The target was the ferredoxin subunit of a nitrite reductase or ring-hydroxylating dioxygenase from Halobacteria.

Target sequence: MFFHRAYIPFVEMSERARLTTVETVRENRSWLFTIRDQYGEKDEAILVPCEDGVEAWINRCTHESQRLDAGRGAAIRDGKIICPKHGSMFDSCSGYCDNGEAADTTLPTVEIDVDGDTVYLTDDAATFVHEGGIDDGDGNVDEDDDDDGPASTSHIGL

Starting binder, a 63-residue minibinder: SEKFVLEYEGRKYYAVMEYKESEDTYDIRFYDEDGEEILGDYKSKFKLTNEELQLIVDNYLNQ

This is the structural model for those sequences.
Amino acid sequence: MFFHRAYIPFVEMSERARLTTVETVRENRSWLFTIRDQYGEKDEAILVPCEDGVEAWINRCTHESQRLDAGRGAAIRDGKIICPKHGSMFDSCSGYCDNGEAADTTLPTVEIDVDGDTVYLTDDAATFVHEGGIDDGDGNVDEDDDDDGPASTSHIGL
Amino acid sequence: SEKFVLEYEGRKYYAVMEYKESEDTYDIRFYDEDGEEILGDYKSKFKLTNEELQLIVDNYLNQ
């Protein structure tokens, strides 16, 4: 694997997308971001505190696709993420819900890694687009001549 | 039952929280300032605080 081959096509060195810090997630209750899945579709995910680190979950209640964090932080009580529509609660560390309309379901995970205080996206099925929700990528009306798609340069840094 | 005053983008909202002993849950109803119920059937296993209720309304309405 290891390189450095002026003539050898690669060794893929997958750069991990840097998301945020554990401290930032703790300060904001949750940290919302947008990914693009392996089919090119955008989706939302959140980082939430779990013990000394964080976990990442798809930002939708499993019952009715209600956003868990709609841009102002998820409601979290005693390590459980509260769905704002019907009150199902998802464990921040496992994503499991034991109550309400979403009982016996689990939030889809997004693979991340924590290195020191820094959180990286490591999910092979996801590409980081920008901080914030899908609609927070407001660079779509842009003067750049090569960026016509959903732009990811706007950030909702909390 | 206990009543809470909430706010979203300059408009008032209300939550009424009532413990249901038979289910060991809190039934919570949310209303807009005209008295129309929003969110529908909401049940929590915890007695929620005003701050938690406010955040729930924020996330529900900011869709």

Every structure and outcome here came from computer prediction, and none was measured at the bench.

## Candidate 1: positions 40 and 46

We began with G40H/F46L. The binder's Gly40 and Phe46 were loop residues with no known partners, since the starting design could not be placed reliably on the target. When the pair was introduced, predicted binding improved greatly, and this became the current lead. His40 only grazed the target's Lys85 and His86, while Leu46 rested against its Arg77 and Met89. Leucine may have fitted that greasy patch better than a rigid ring, but neither replacement was tested alone.

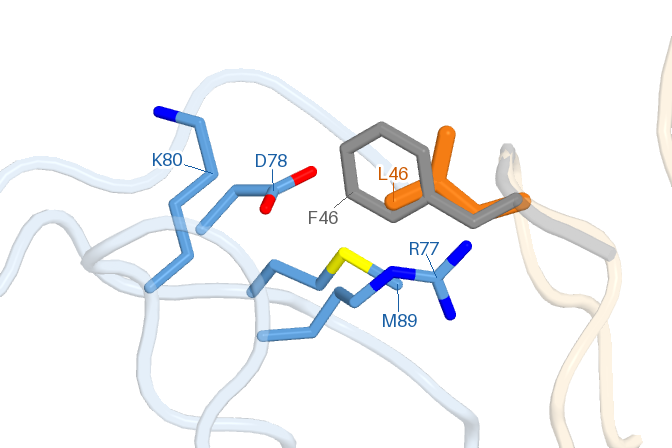
F46L near target Arg77, Asp78, Lys80 and Met89, with the old side chain gray, the new one orange and target residues blue. Throughout, dashed lines are the polar contacts of just the one model drawn; the text goes by what most predictions agree on, which may be fewer bonds.

## Candidate 2: positions 42 and 47

The binder was next altered by Y42M/K47V. Its loop residue Tyr42 had lain against the target's Pro84, Lys85, His86 and Gly87 and hydrogen-bonded to the Cys83 backbone, while its Lys47 backbone had bonded to target Arg77. The predicted grip loosened sharply, leaving no dependable placement. Flexible methionine may have been a poor substitute for a flat ring, though valine could also have distorted the loop.

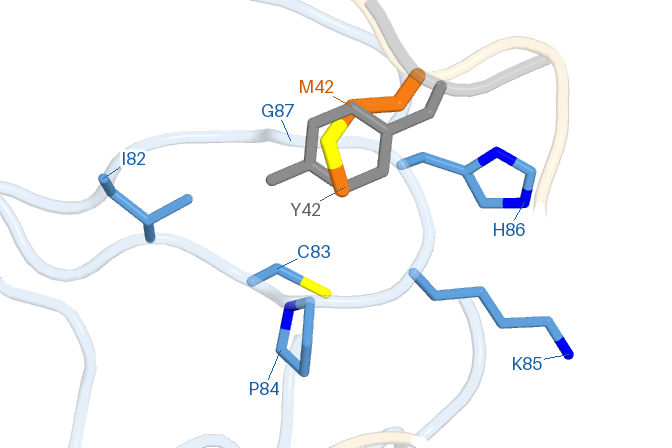
Y42M beside the target stretch from Ile82 to Gly87.

## Candidate 3: position 44

S44R changed a loop serine that had just brushed target Met89. Modelled with the target, the variant was seemingly a far weaker binder, and its position became uncertain. So light a contact explained little; perhaps arginine was too bulky for the space.

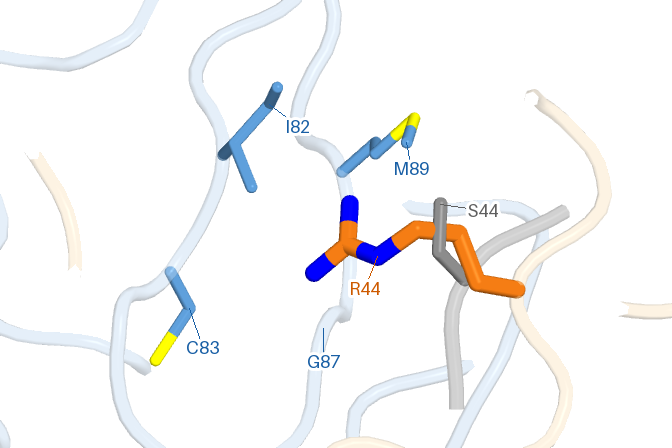
S44R, overlaid on the lead's pose, near target Ile82, Cys83, Gly87 and Met89.

## Candidate 4: positions 39 and 42

L39W/Y42D replaced the binder's loop residue Leu39, which leaned on target Lys85, and the ring covering target Pro84 to Gly87. With these in the current lead, predicted binding declined steeply, and no convincing complex formed. Tryptophan may have crowded the lysine, or aspartate may have left the ring's patch uncovered.

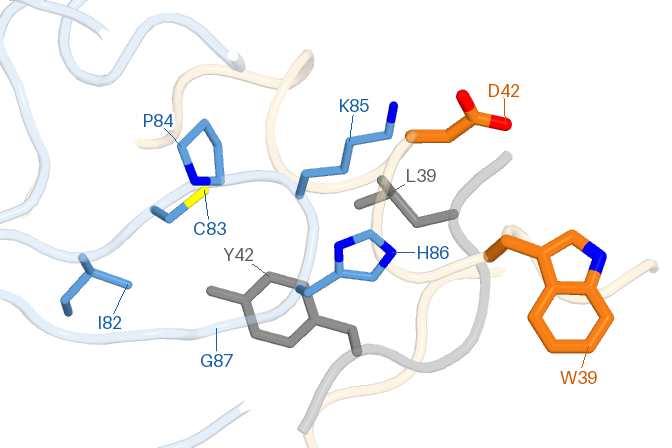
L39W/Y42D, overlaid on the lead's pose, beside target Ile82 to Gly87.

## Candidate 5: positions 42 and 62

Y42N/N62Y exchanged the same ring along with the binder's Asn62, near the chain's end, which had hydrogen-bonded to target Arg67 and the Ala70 backbone. The modelled grip loosened greatly, and the binder found no settled position. Asparagine could offer hydrogen bonds at 42 but little packing surface, and tyrosine may have been too large at 62.

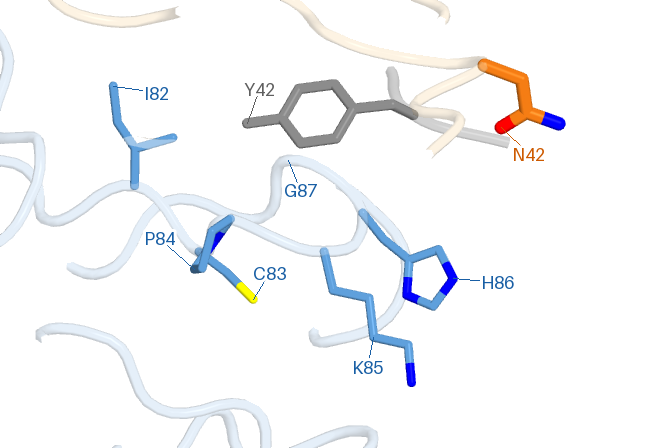
Y42N, overlaid on the lead's pose, along target Ile82 to Gly87.

## Candidate 6: position 60

Y60D altered a tyrosine on the binder's helix that had rested on target Lys85. In the model, this variant seemed a much weaker binder. Asp60 did form a salt bridge with Lys85, but the backbone bond from binder Asn62 to target Arg67 disappeared. Apparently, covering the lysine's hydrocarbon stem was worth more here than pairing with its charge.

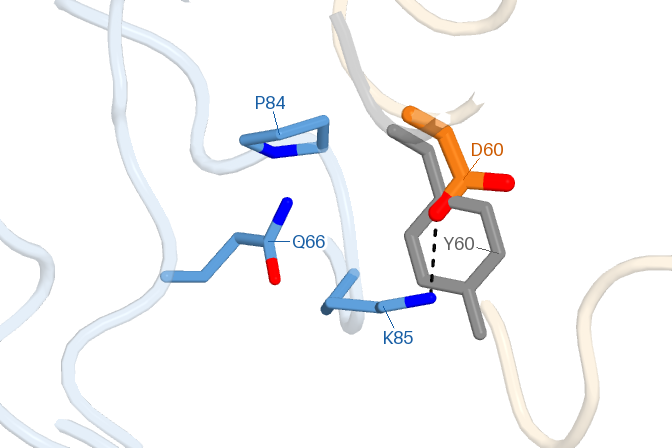
Y60D with target Gln66, Pro84 and Lys85.

## Candidate 7: positions 42 and 58

Y42D/D58N changed the ring over target Pro84 to Gly87 and the helix residue Asp58, which lay against target Arg72. When both entered the current lead, predicted binding fell heavily, with no trustworthy arrangement remaining. Losing the ring was a plausible cause, as was removing a negative charge beside an arginine.

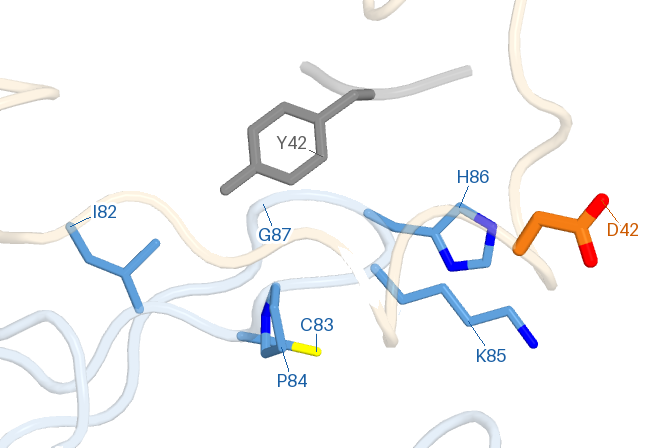
Y42D, overlaid on the lead's pose, facing target Ile82 to Gly87.

## Candidate 8: positions 56 and 59

The binder's helix was altered by I56A/N59H. Ile56 had packed against target Ile82 and Pro84. Asn59 had touched target Asp69, Ala70 and Pro84 and hydrogen-bonded to the backbone at Ala70 and Gly73. The computed grip slackened drastically, and the placement became unreliable. Alanine probably left a hydrophobic gap, and histidine may have missed the backbone groups that asparagine reached.

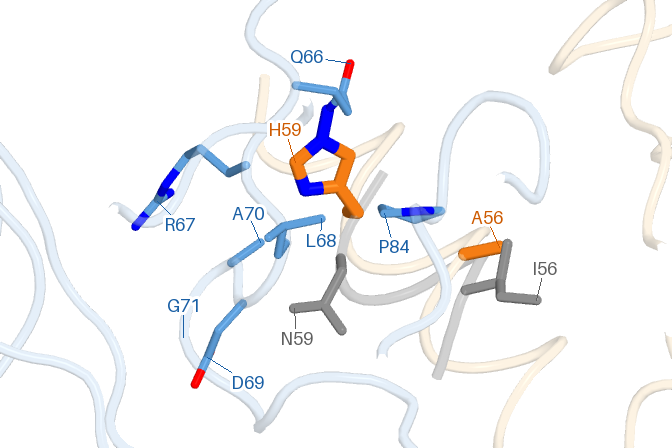
I56A/N59H near target Gln66 to Gly71 and Pro84.

## Candidate 9: positions 42 and 45

Y42T/K45D replaced the ring beside target Pro84 and the binder's loop residue Lys45. That lysine had formed a salt bridge with target Asp98 and touched Met89 and Asn99, despite the like charge of target Lys80 nearby. The modelled variant appeared far weaker and lacked a clear docking position. Aspartate at 45 might have repelled Asp98, although the missing ring could have been enough.

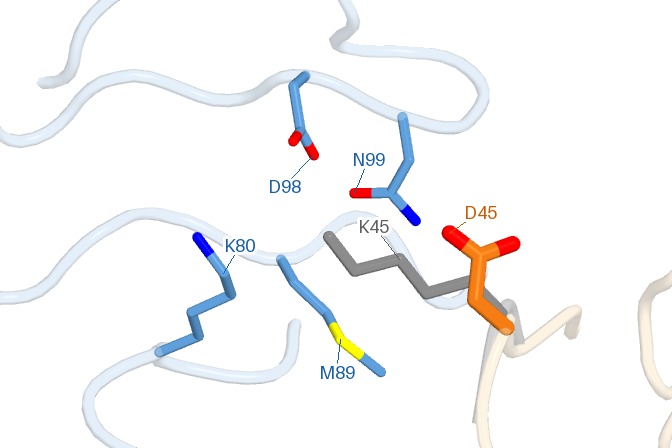
K45D, overlaid on the lead's pose, among target Lys80, Met89, Asp98 and Asn99.

## Candidate 10: position 39

L39I reshaped the side chain leaning on target Lys85. When it was introduced, predicted binding improved, and this became the current lead. Ile39 kept that contact, and binder Tyr60 now also reached target Pro84. Isoleucine branches closer to the backbone, which may have steadied the loop and helped its neighbours settle.

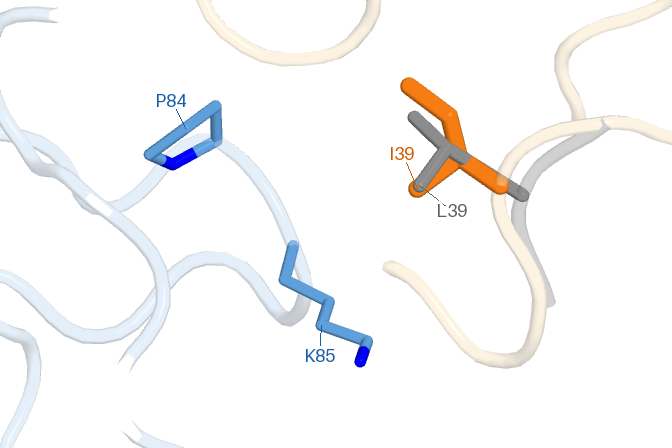
L39I with target Pro84 and Lys85.

## Candidate 11: positions 42 and 62

The binder was altered by Y42T/N62L, at the ring covering target Pro84 to Gly87 and the asparagine bonded to the target's Ala70 backbone. Its predicted hold loosened greatly, and no credible complex remained. Threonine offered little of the ring's surface and leucine's side chain could not hydrogen-bond, so either might have been responsible.

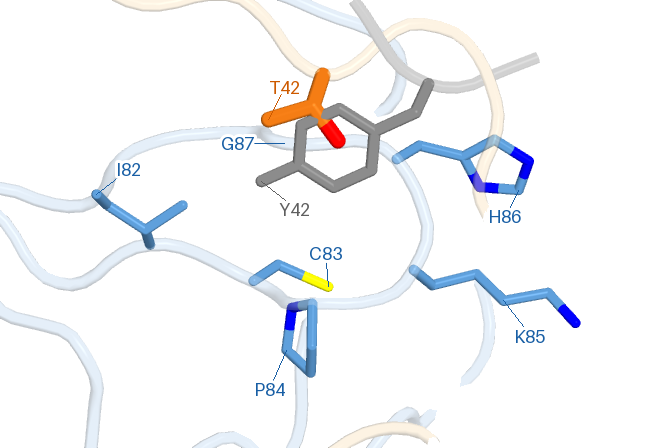
Y42T next to target Ile82 to Gly87.

## Candidate 12: positions 42 and 58

Y42R/D58G changed that ring again, together with Asp58, by now only skimming target Arg72. Modelled in complex, the variant seemed a far weaker binder, without a definite position. Arginine would have brought positive charge toward target Lys85, and glycine tends to destabilize helices; both were plausible costs.

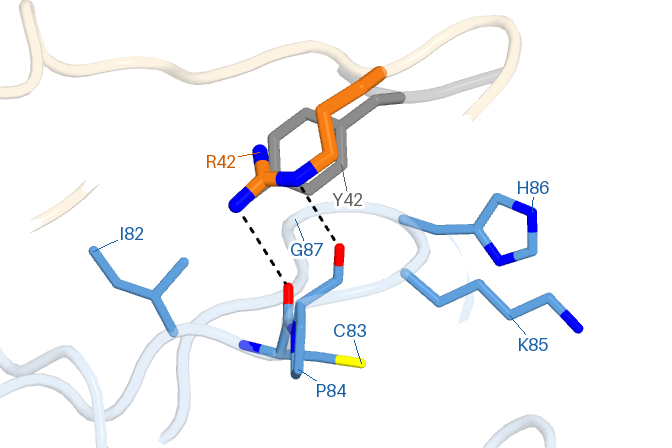
Y42R alongside target Ile82 to Gly87.

## Candidate 13: positions 48 and 56

L48K/I56M involved the binder's loop residue Leu48, in light contact with target Arg77, Ile82 and Met89, and its Ile56, seated on target Ile82 and Pro84. When they were introduced, predicted binding dropped sharply and the docking became uncertain. Lysine may have been unwelcome beside Arg77, and methionine may have lacked isoleucine's compact fit.

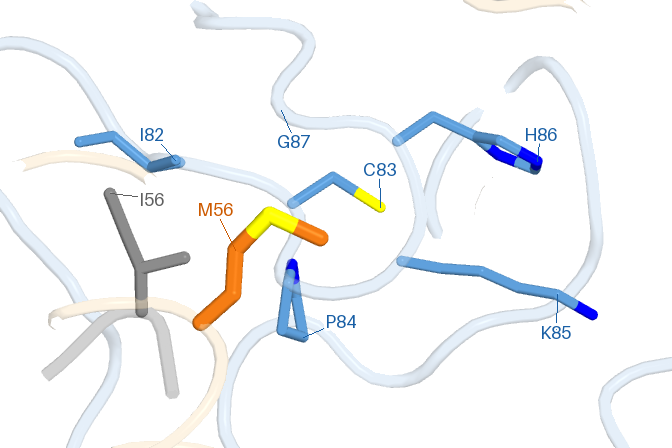
I56M near target Ile82 to Gly87.

## Candidate 14: positions 44 and 59

S44D/N59I altered the serine grazing target Met89 and the asparagine bonded to the target backbone at Ala70 and Gly73. The modelled grip loosened greatly. Asp44 touched Met89 and hydrogen-bonded to target Asn99, while Ile59 packed against target Leu68, Ala70, Ala74, Ala75 and Pro84. But the asparagine's bonds were gone, binder Glu9 lost its salt bridge to target Arg72, and binder Tyr42 lost touch with target Cys83 and Lys85. New packing apparently could not make up for displaced polar anchors.

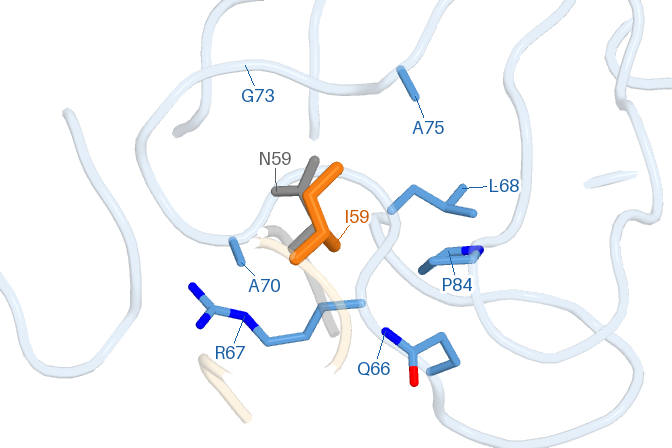
N59I among target Gln66, Arg67, Leu68, Ala70, Gly73, Ala75 and Pro84.

## Candidate 15: position 39

I39V shortened the side chain against target Lys85 by one carbon. The modelled variant was seemingly a weaker binder. Val39 still touched Lys85, so the contacts did not explain the drop. Since valine also branches near the backbone, isoleucine's advantage probably required its length as well as its shape.

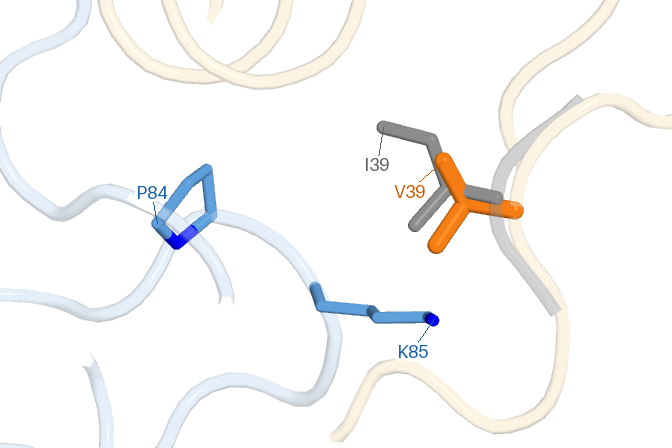
I39V beside target Pro84 and Lys85.

## Candidate 16: positions 25 and 59

T25D/N59Y paired a strand threonine that had no lasting target contact with the asparagine bonded to target Ala70 and Gly73. With both in the current lead, predicted binding declined severely, and no reliable placement emerged. Every replacement of Asn59 had fared badly, suggesting a need for its small amide, though each came with a second change.

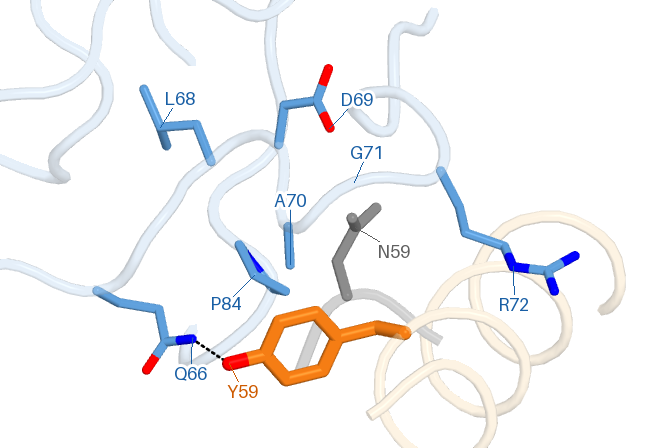
N59Y near target Gln66, Leu68 to Arg72, and Pro84.

## Candidate 17: positions 52 and 60

The binder's helix was altered by E52D/Y60F. Glu52 had formed a salt bridge with target Arg77, and Tyr60 had covered target Pro84 and Lys85. The predicted grip tightened, making this the current lead. Both new residues kept those contacts. Binder Leu46 reached target Asp78, and binder Thr49 gained a hydrogen bond to Arg77 as the Lys47 backbone lost its own. The shorter acid may have repositioned that arginine, while the ring at 60 seemed not to need a hydroxyl; the credit could not be divided.

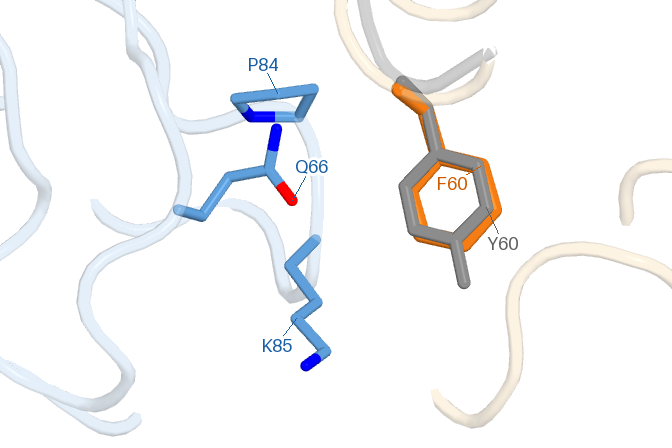
Y60F with target Gln66, Pro84 and Lys85.

## Candidate 18: positions 42 and 49

Y42F/T49E changed the tyrosine that covered target Pro84 to Gly87 and bonded to Cys83, plus the loop threonine bonded to target Arg77. Modelled with the target, the variant seemed a stronger binder and became the current lead. Phe42 stayed on Pro84, His86 and Gly87 without the hydrogen bond, Glu49 lay against Arg77, and binder Leu48 packed on target Ile82. The ring, absent from every earlier replacement at 42, thus seemed more important than the hydroxyl. Glutamate's charge may also have helped beside the arginine.

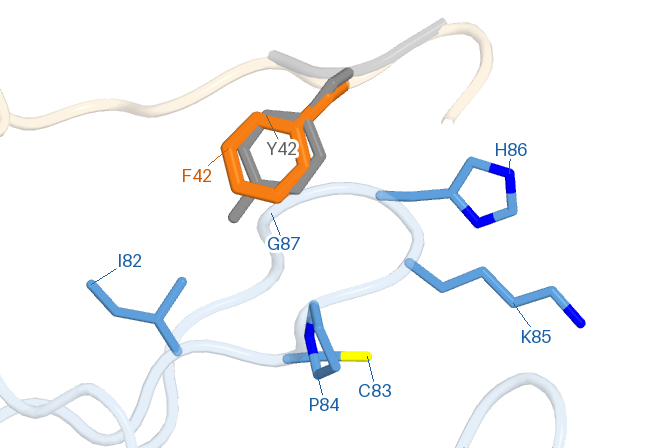
Y42F beside target Ile82 to Gly87.

## Candidate 19: positions 42 and 52

F42Y/D52A returned the hydroxyl to the ring on target Pro84, His86 and Gly87 and replaced the aspartate paired with target Arg77. When these were introduced, predicted binding declined greatly, leaving the binder without a secure position. Earlier leads had tolerated Tyr42, so the lost salt bridge was the likelier cause.

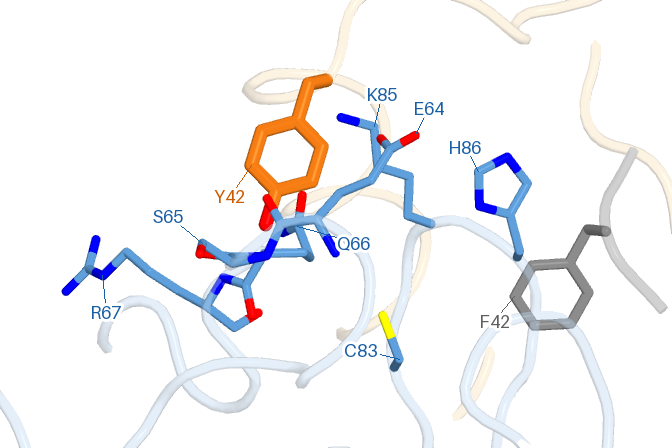
F42Y, overlaid on the lead's pose, near target Glu64 to Arg67, Cys83, Lys85 and His86.

## What the predictions favored

Candidate 18 was the best overall, carrying L39I/G40H/Y42F/F46L/T49E/E52D/Y60F. It had a confidently modelled interface and was predicted to bind far better than the start.

Final sequence: SEKFVLEYEGRKYYAVMEYKESEDTYDIRFYDEDGEEIIHDFKSKLKLENEDLQLIVDNFLNQ

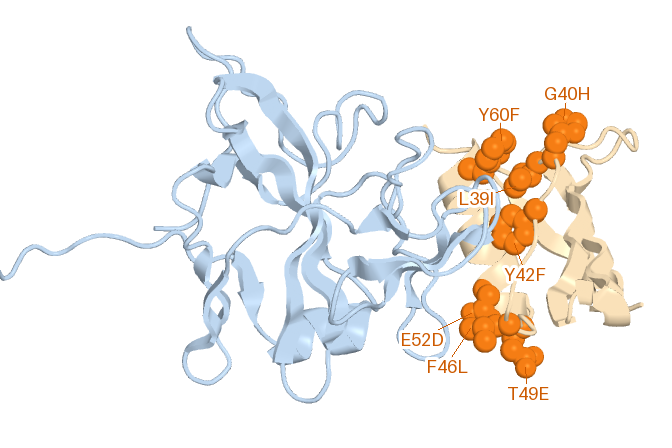
The whole final complex, with the target pale blue, the binder pale orange and side chains that differ from the start as orange spheres.

The predictions favored nonpolar cover for the target's Ile82 to Gly87 stretch: aromatic rings at binder positions 42 and 60, and isoleucines at 39 and 56. Leucines at 46 and 48 extended that cover toward target Arg77 and Met89.

Around this patch, they favored matched charges: binder Asp52 and Glu49 at target Arg77, binder Glu9 and Asp58 at target Arg72, binder Glu51 at target Arg29, and binder Lys45 at target Asp98. The small amides of binder Asn59 and Asn62 anchored the target backbone around Ala70.

The clearest things to avoid were arginine at binder position 44, aspartate at 60 and, less severely, valine at 39. Paired replacements also argued, less directly, against losing the ring at 42, the acid at 52, the isoleucine at 56 or the amide at 59. Overall, the models preferred modest refinements that preserved each anchor's chemistry.